Nanobody edits against a Lotharella pre-rRNA processing protein

A loop leucine, touched by both CDR1 and CDR2 of the starting nanobody, marked the binding site on the target, a pre-rRNA processing protein from Lotharella or possibly one domain of it. Every structure and binding outcome here was estimated by computation, and none was measured.

Target sequence: MVALFDNSVKLHILLDSSFLYYIVKNKINFFEIFNQFFNKNYILYVTECIIKEISNLKSHNKILIRFINNSTIKKLKCFHIQSYADRCITNKIKSTNLFTLATQDKLLIKTVIKFTRVISFKKKKIVVI

Starting nanobody: EVQLVESGGGLVQPGGSLRLSCTTSTSLSSLALMGWYRQAPGKQRELVASITVVDIADYADSMKGRFTISRDNARNTVFLEMNNLTTEDTAVYYCNAVKGYRYRGRKSYWGQGTQVTVSS

Residues were numbered sequentially along each chain, not by an antibody scheme. The leucine was target Leu98, met by binder Ala32 and Thr52. Along CDR2, Val53 rested on target Thr96, Val54 on Leu76, and Ile56 on Tyr45 and Lys74. Binder Asp58 touched target Ile43 and formed a salt bridge with Lys10, while Arg102 in CDR3 hydrogen-bonded to target Asn97. This nanobody was the first working design.

Trial 1. The Ser29Leu variant was predicted to bind less tightly than the working design. This CDR1 serine had no lasting target contact, and the leucine variant could not be placed reliably, so the contacts left the loss unexplained.

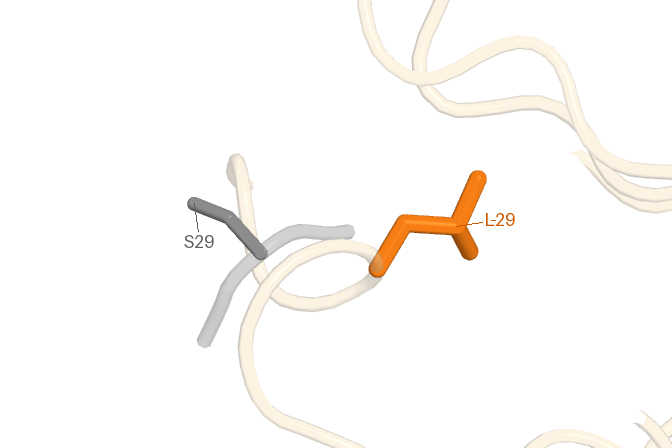
Ser29Leu laid onto the earlier pose, with the old side chain gray and the new one orange; target residues, blue in other close-ups, were too distant to draw. Throughout, dashed lines are the polar contacts of just the one model drawn; the text goes by what most predictions agree on, which may be fewer bonds.

Trial 2. Under Val53Ile, the computed affinity fell. The CDR2 valine had rested against target Thr96, and the variant's pose was uncertain. Isoleucine kept the branched, nonpolar character and added just one carbon, which suggested little spare room there.

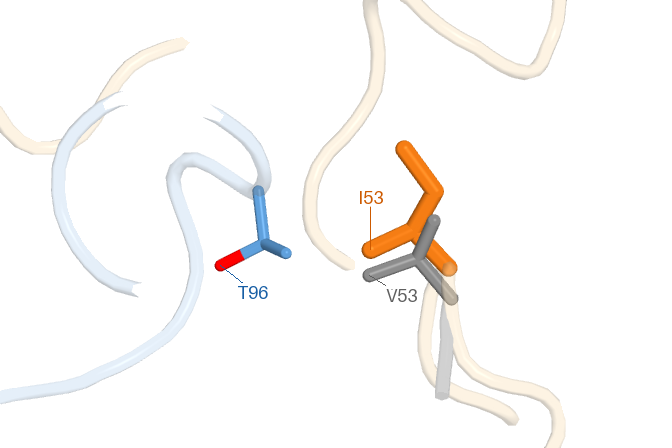
Val53Ile beside target Thr96.

Trial 3. Judged against the working design, the Leu33Glu/Ser108Gln variant's predicted hold was firmer. In CDR1, Leu33 had only grazed target His12, whereas glutamate hydrogen-bonded to it and formed a salt bridge with Lys10. The pose shifted, bringing binder Val54 against target Phe99 and binder Tyr101 against His12. Position 108 in CDR3 made no lasting contact before or after. A carboxylate suited to its polar neighbors seemed the likelier cause, though neither edit was tested alone. Both were carried forward.

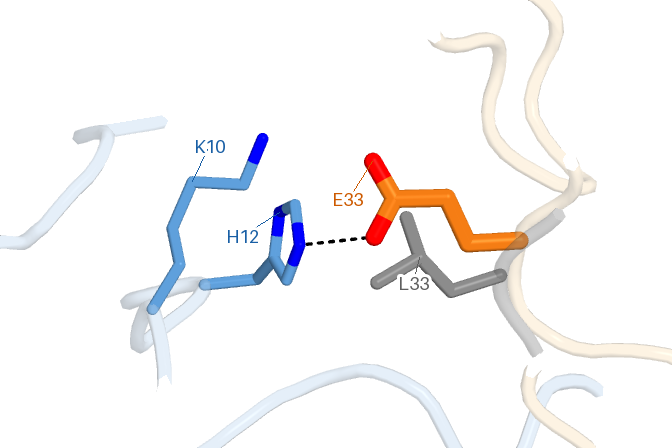
Leu33Glu with target Lys10 and His12.

Trial 4. The Tyr101His variant was expected to bind far less tightly than the working design. The CDR3 tyrosine had lain against target His12 and Leu98, with a backbone-to-backbone hydrogen bond to Asn97. No dependable pose emerged for histidine, whose smaller, more polar ring probably covered that surface poorly.

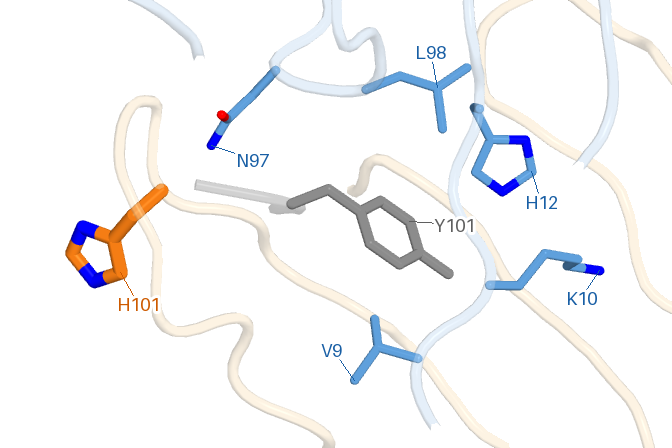
Tyr101His laid onto the earlier pose, near target His12, Asn97 and Leu98.

Trial 5. With Val53His, the modelled affinity dropped sharply. Valine's contact with target Thr96 gave way to an unresolved arrangement. Together with the isoleucine result, this suggested a position that suited a small nonpolar group and tolerated a polar ring particularly badly.

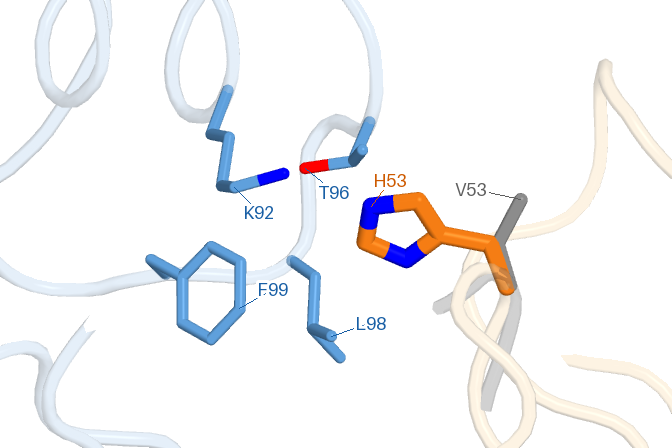
Val53His laid onto the earlier pose, near target Lys92, Thr96, Leu98 and Phe99.

Trial 6. Compared with the working design, Ile56Ala/Gly100Ala had a looser predicted hold. Binder Ile56 had spanned target Tyr45, Lys74 and Leu76, while Gly100 in CDR3 brushed Asn97. The new contacts could not be assigned. Lost nonpolar surface at 56 or reduced backbone freedom at 100 could each have been responsible.

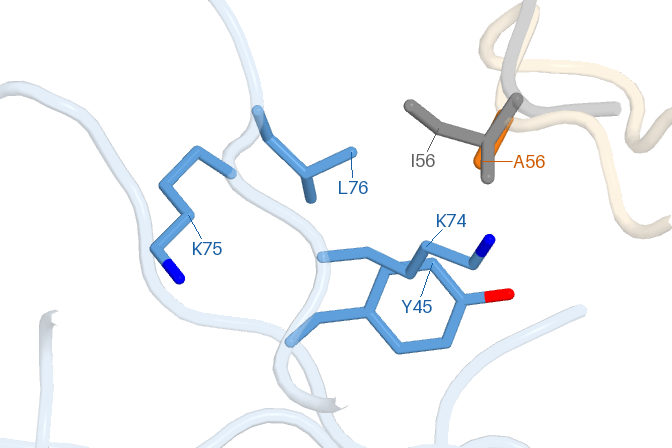
Ile56Ala with target Tyr45, Lys74 and Leu76.

Trial 7. The Val53His/Arg106Tyr variant was predicted to bind much more weakly than the working design. Val53 had touched target Thr96, and Arg106 in CDR3 had touched Val9; the variant had no trustworthy pose. Val53His had already fared badly alone, so little could be learned about the tyrosine.

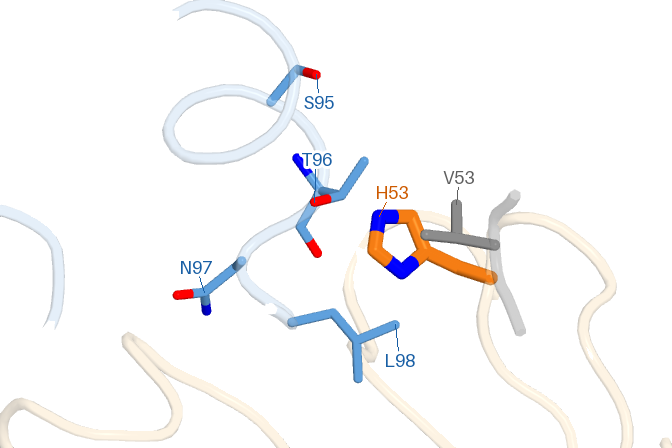
Val53His with target Ser95, Thr96, Asn97 and Leu98.

Trial 8. Under Arg106Phe, the computed affinity rose. Arginine had leaned on target Val9, whereas phenylalanine only skimmed Ala3 and Val9, and binder Glu33 settled against target His12. An uncharged ring plausibly suited those nonpolar neighbors better, although such light contacts explained the gain only partly. The edit joined the working design.

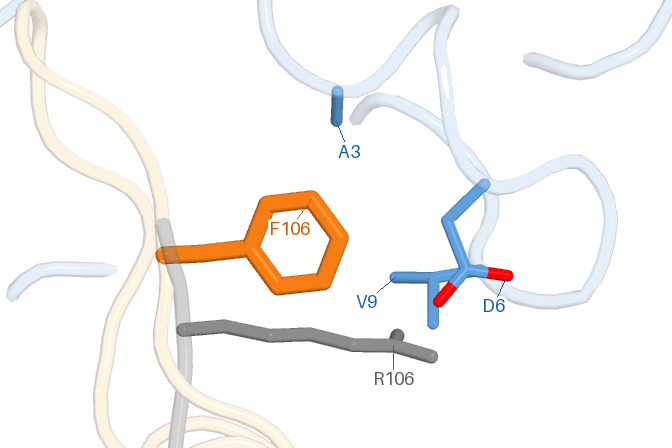
Arg106Phe with target Ala3, Asp6 and Val9.

Trial 9. Against the working design, the Thr52Gln variant's modelled hold was far looser. The CDR2 threonine had sat against target Leu98, and the variant could not be positioned with confidence. A longer, flexible amide was probably a poor substitute for a compact branched group beside that leucine.

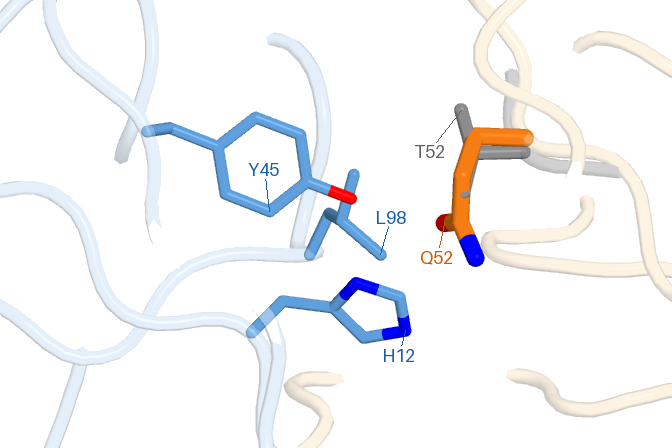
Thr52Gln laid onto the earlier pose, near target His12, Tyr45 and Leu98.

Trial 10. The Ile56Leu variant was expected to bind much less tightly than the working design. Leucine still met target Tyr45 and Lys74, but binder Glu33 lost its packing against His12. Moving the branch point may have altered how the nanobody sat, though the contacts hardly accounted for so large a loss.

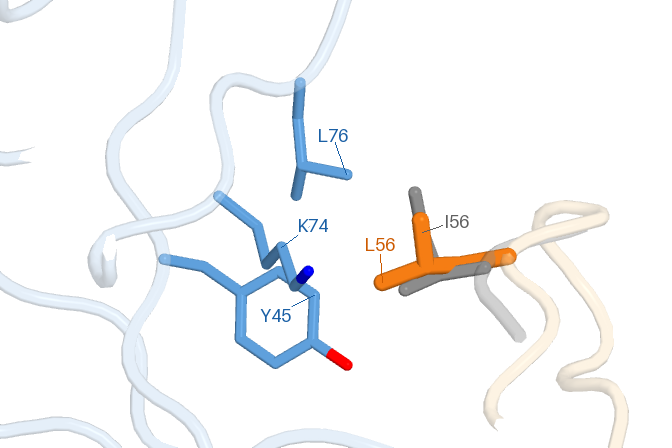
Ile56Leu with target Tyr45, Lys74 and Leu76.

Trial 11. With Val54Phe/Tyr103Phe, the predicted affinity fell steeply. Val54 had lightly touched target Leu76, Thr96, Leu98 and Phe99, while Tyr103 in CDR3 lay against Lys114 and Phe115. The new pose was uncertain. A ring at 54 may have crowded its neighbors, but the missing hydroxyl at 103 could also have mattered.

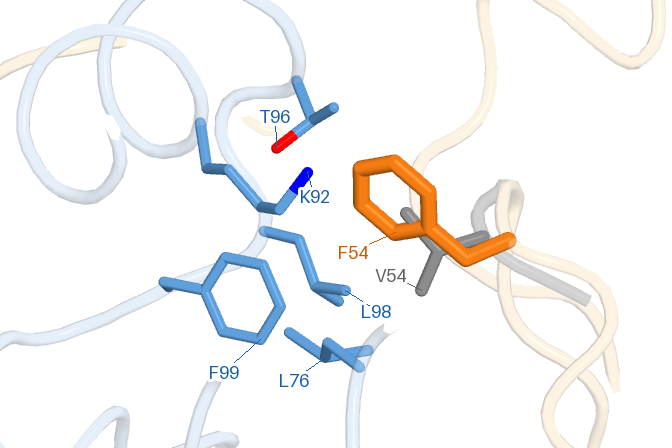
Val54Phe among target Leu76, Thr96, Leu98 and Phe99.

Trial 12. Relative to the working design, the Ile56Tyr variant's computed hold was looser. Tyrosine kept the contacts with target Tyr45 and Lys74, and binder Glu33 again lost its packing against His12. Because tyrosine cost less than leucine, shape appeared to matter more here than bulk alone.

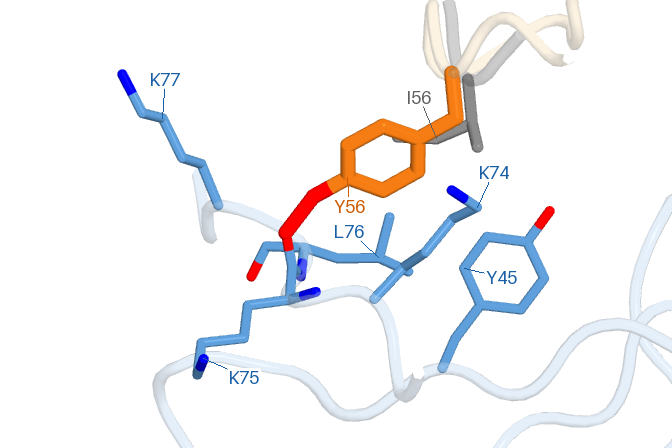
Ile56Tyr with target Tyr45, Lys74 and Leu76.

Trial 13. The Gln108Tyr variant was predicted to bind far more weakly than the working design. By this stage, binder Gln108 hydrogen-bonded to target Asp6 and rested on Val9. Tyrosine touched both but lost the hydrogen bond, a possible contributor to the decline.

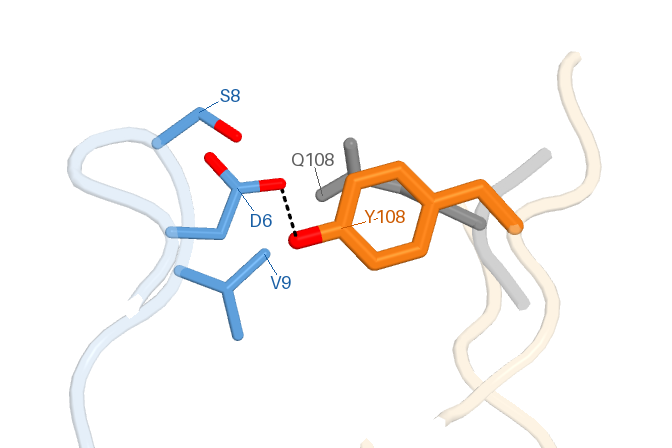
Gln108Tyr with target Asp6, Ser8 and Val9.

Trial 14. Under Arg102Gln/Gln108Trp, the modelled affinity stayed about the same. Like the arginine, Gln102 brushed target Asn97 and Phe115, and it also grazed Phe5 and Thr116. Trp108 exchanged the Asp6 hydrogen bond and Val9 contact for a light touch on target Ser8. Binder Glu33 regained a salt bridge to Lys10 but lost its packing against His12. The effects may have cancelled, or the Asp6 bond may have been dispensable. Neither edit was kept.

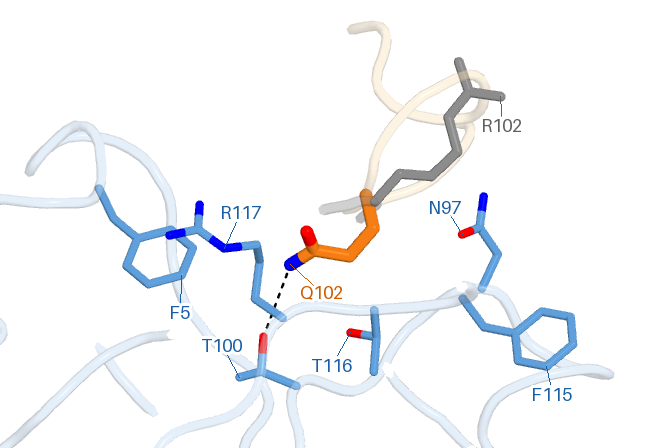
Arg102Gln with target Phe5, Asn97, Phe115 and Thr116.

Trial 15. Judged against the working design, the Tyr103Arg variant's predicted hold was far firmer. Tyrosine had lain on target Lys114 and Phe115; arginine instead ran along Ile113 and Thr116 and hydrogen-bonded to the backbone of Ile129. Binder Asp58 also gained packing against target Lys10. Arginine's long stem and hydrogen-bond-donating tip apparently let it cover nonpolar surface and reach a backbone acceptor at once. The edit was carried forward.

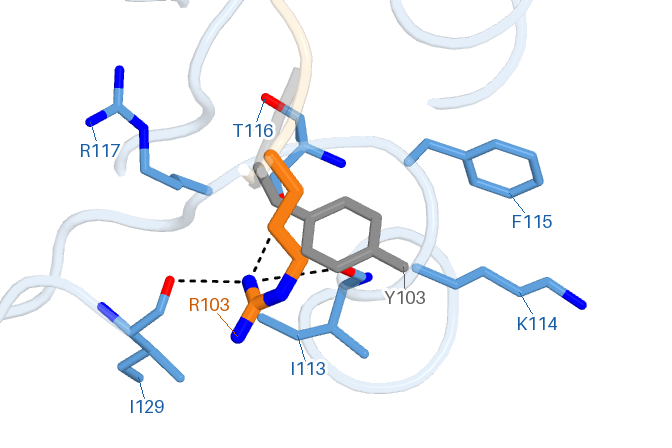
Tyr103Arg with target Ile113, Lys114, Phe115, Thr116 and Ile129.

Trial 16. The Val54Leu variant was expected to bind less tightly than the working design. Valine had touched target Leu76, whereas leucine met Thr96 and Phe99, and the binder's framework Tyr37 gained packing against Ser8. As with the earlier phenylalanine variant, a larger side chain may have fitted poorly despite finding new partners.

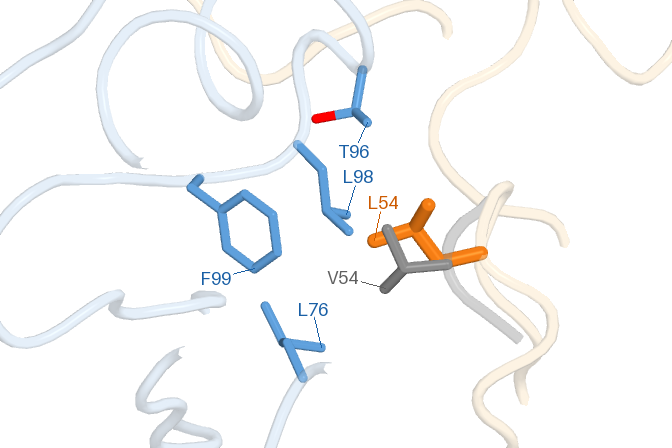
Val54Leu among target Leu76, Thr96, Leu98 and Phe99.

Trial 17. With Ala32Val, the computed affinity was essentially unchanged. Valine kept alanine's contact with target Leu98 and added Asn97. Target Lys10 gained a salt bridge from binder Glu33 and a hydrogen bond from Ser50. However, binder Val53 moved from Thr96 to Leu98, Val54 left Leu76, and Tyr37 lost its hydrogen bond to the target's Ser8 backbone. Gains and losses seemed to balance, and the edit was not kept.

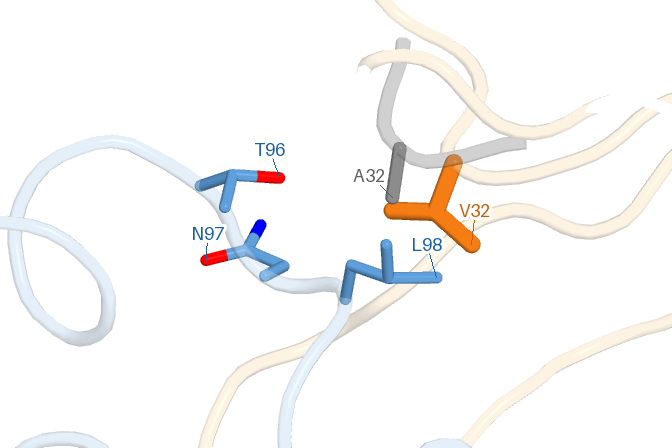
Ala32Val with target Thr96, Asn97 and Leu98.

The best design overall was that of trial 15, carrying Leu33Glu/Tyr103Arg/Arg106Phe/Ser108Gln. It was predicted to bind far more tightly than the starting nanobody, with a confidently modelled interface.

Final nanobody: EVQLVESGGGLVQPGGSLRLSCTTSTSLSSLAEMGWYRQAPGKQRELVASITVVDIADYADSMKGRFTISRDNARNTVFLEMNNLTTEDTAVYYCNAVKGYRRRGFKQYWGQGTQVTVSS

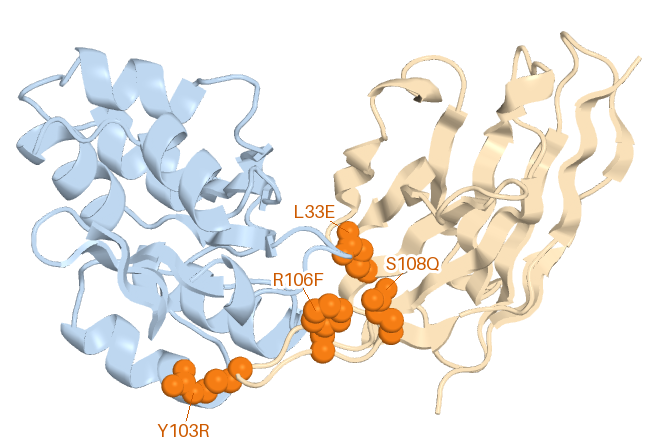
The final complex, with the target pale blue, the binder pale orange and side chains that differ from the start as orange spheres.

The predictions favored a binder with compact side chains along CDR2: Thr52 on target Leu98, Val53 on Thr96, Val54 on Leu76, and Ile56 across Tyr45 and Lys74. Position 32 accepted alanine or valine beside Leu98. Acidic groups suited the neighboring polar patch, with binder Glu33 at target His12 and Asp58 at Lys10.

In CDR3, they favored tyrosine at 101 over target Val9, His12 and Leu98, arginine at 103 reaching the Ile129 backbone, and phenylalanine at 106 beside Asp6 and Val9. Binder Gln108 ended with a hydrogen bond to target Ser8, although evidence that it needed to be polar was mixed. The predictions argued against enlarging positions 52 to 54, reshaping Ile56 even to leucine, and placing leucine at 29, histidine at 101 or tyrosine at 108.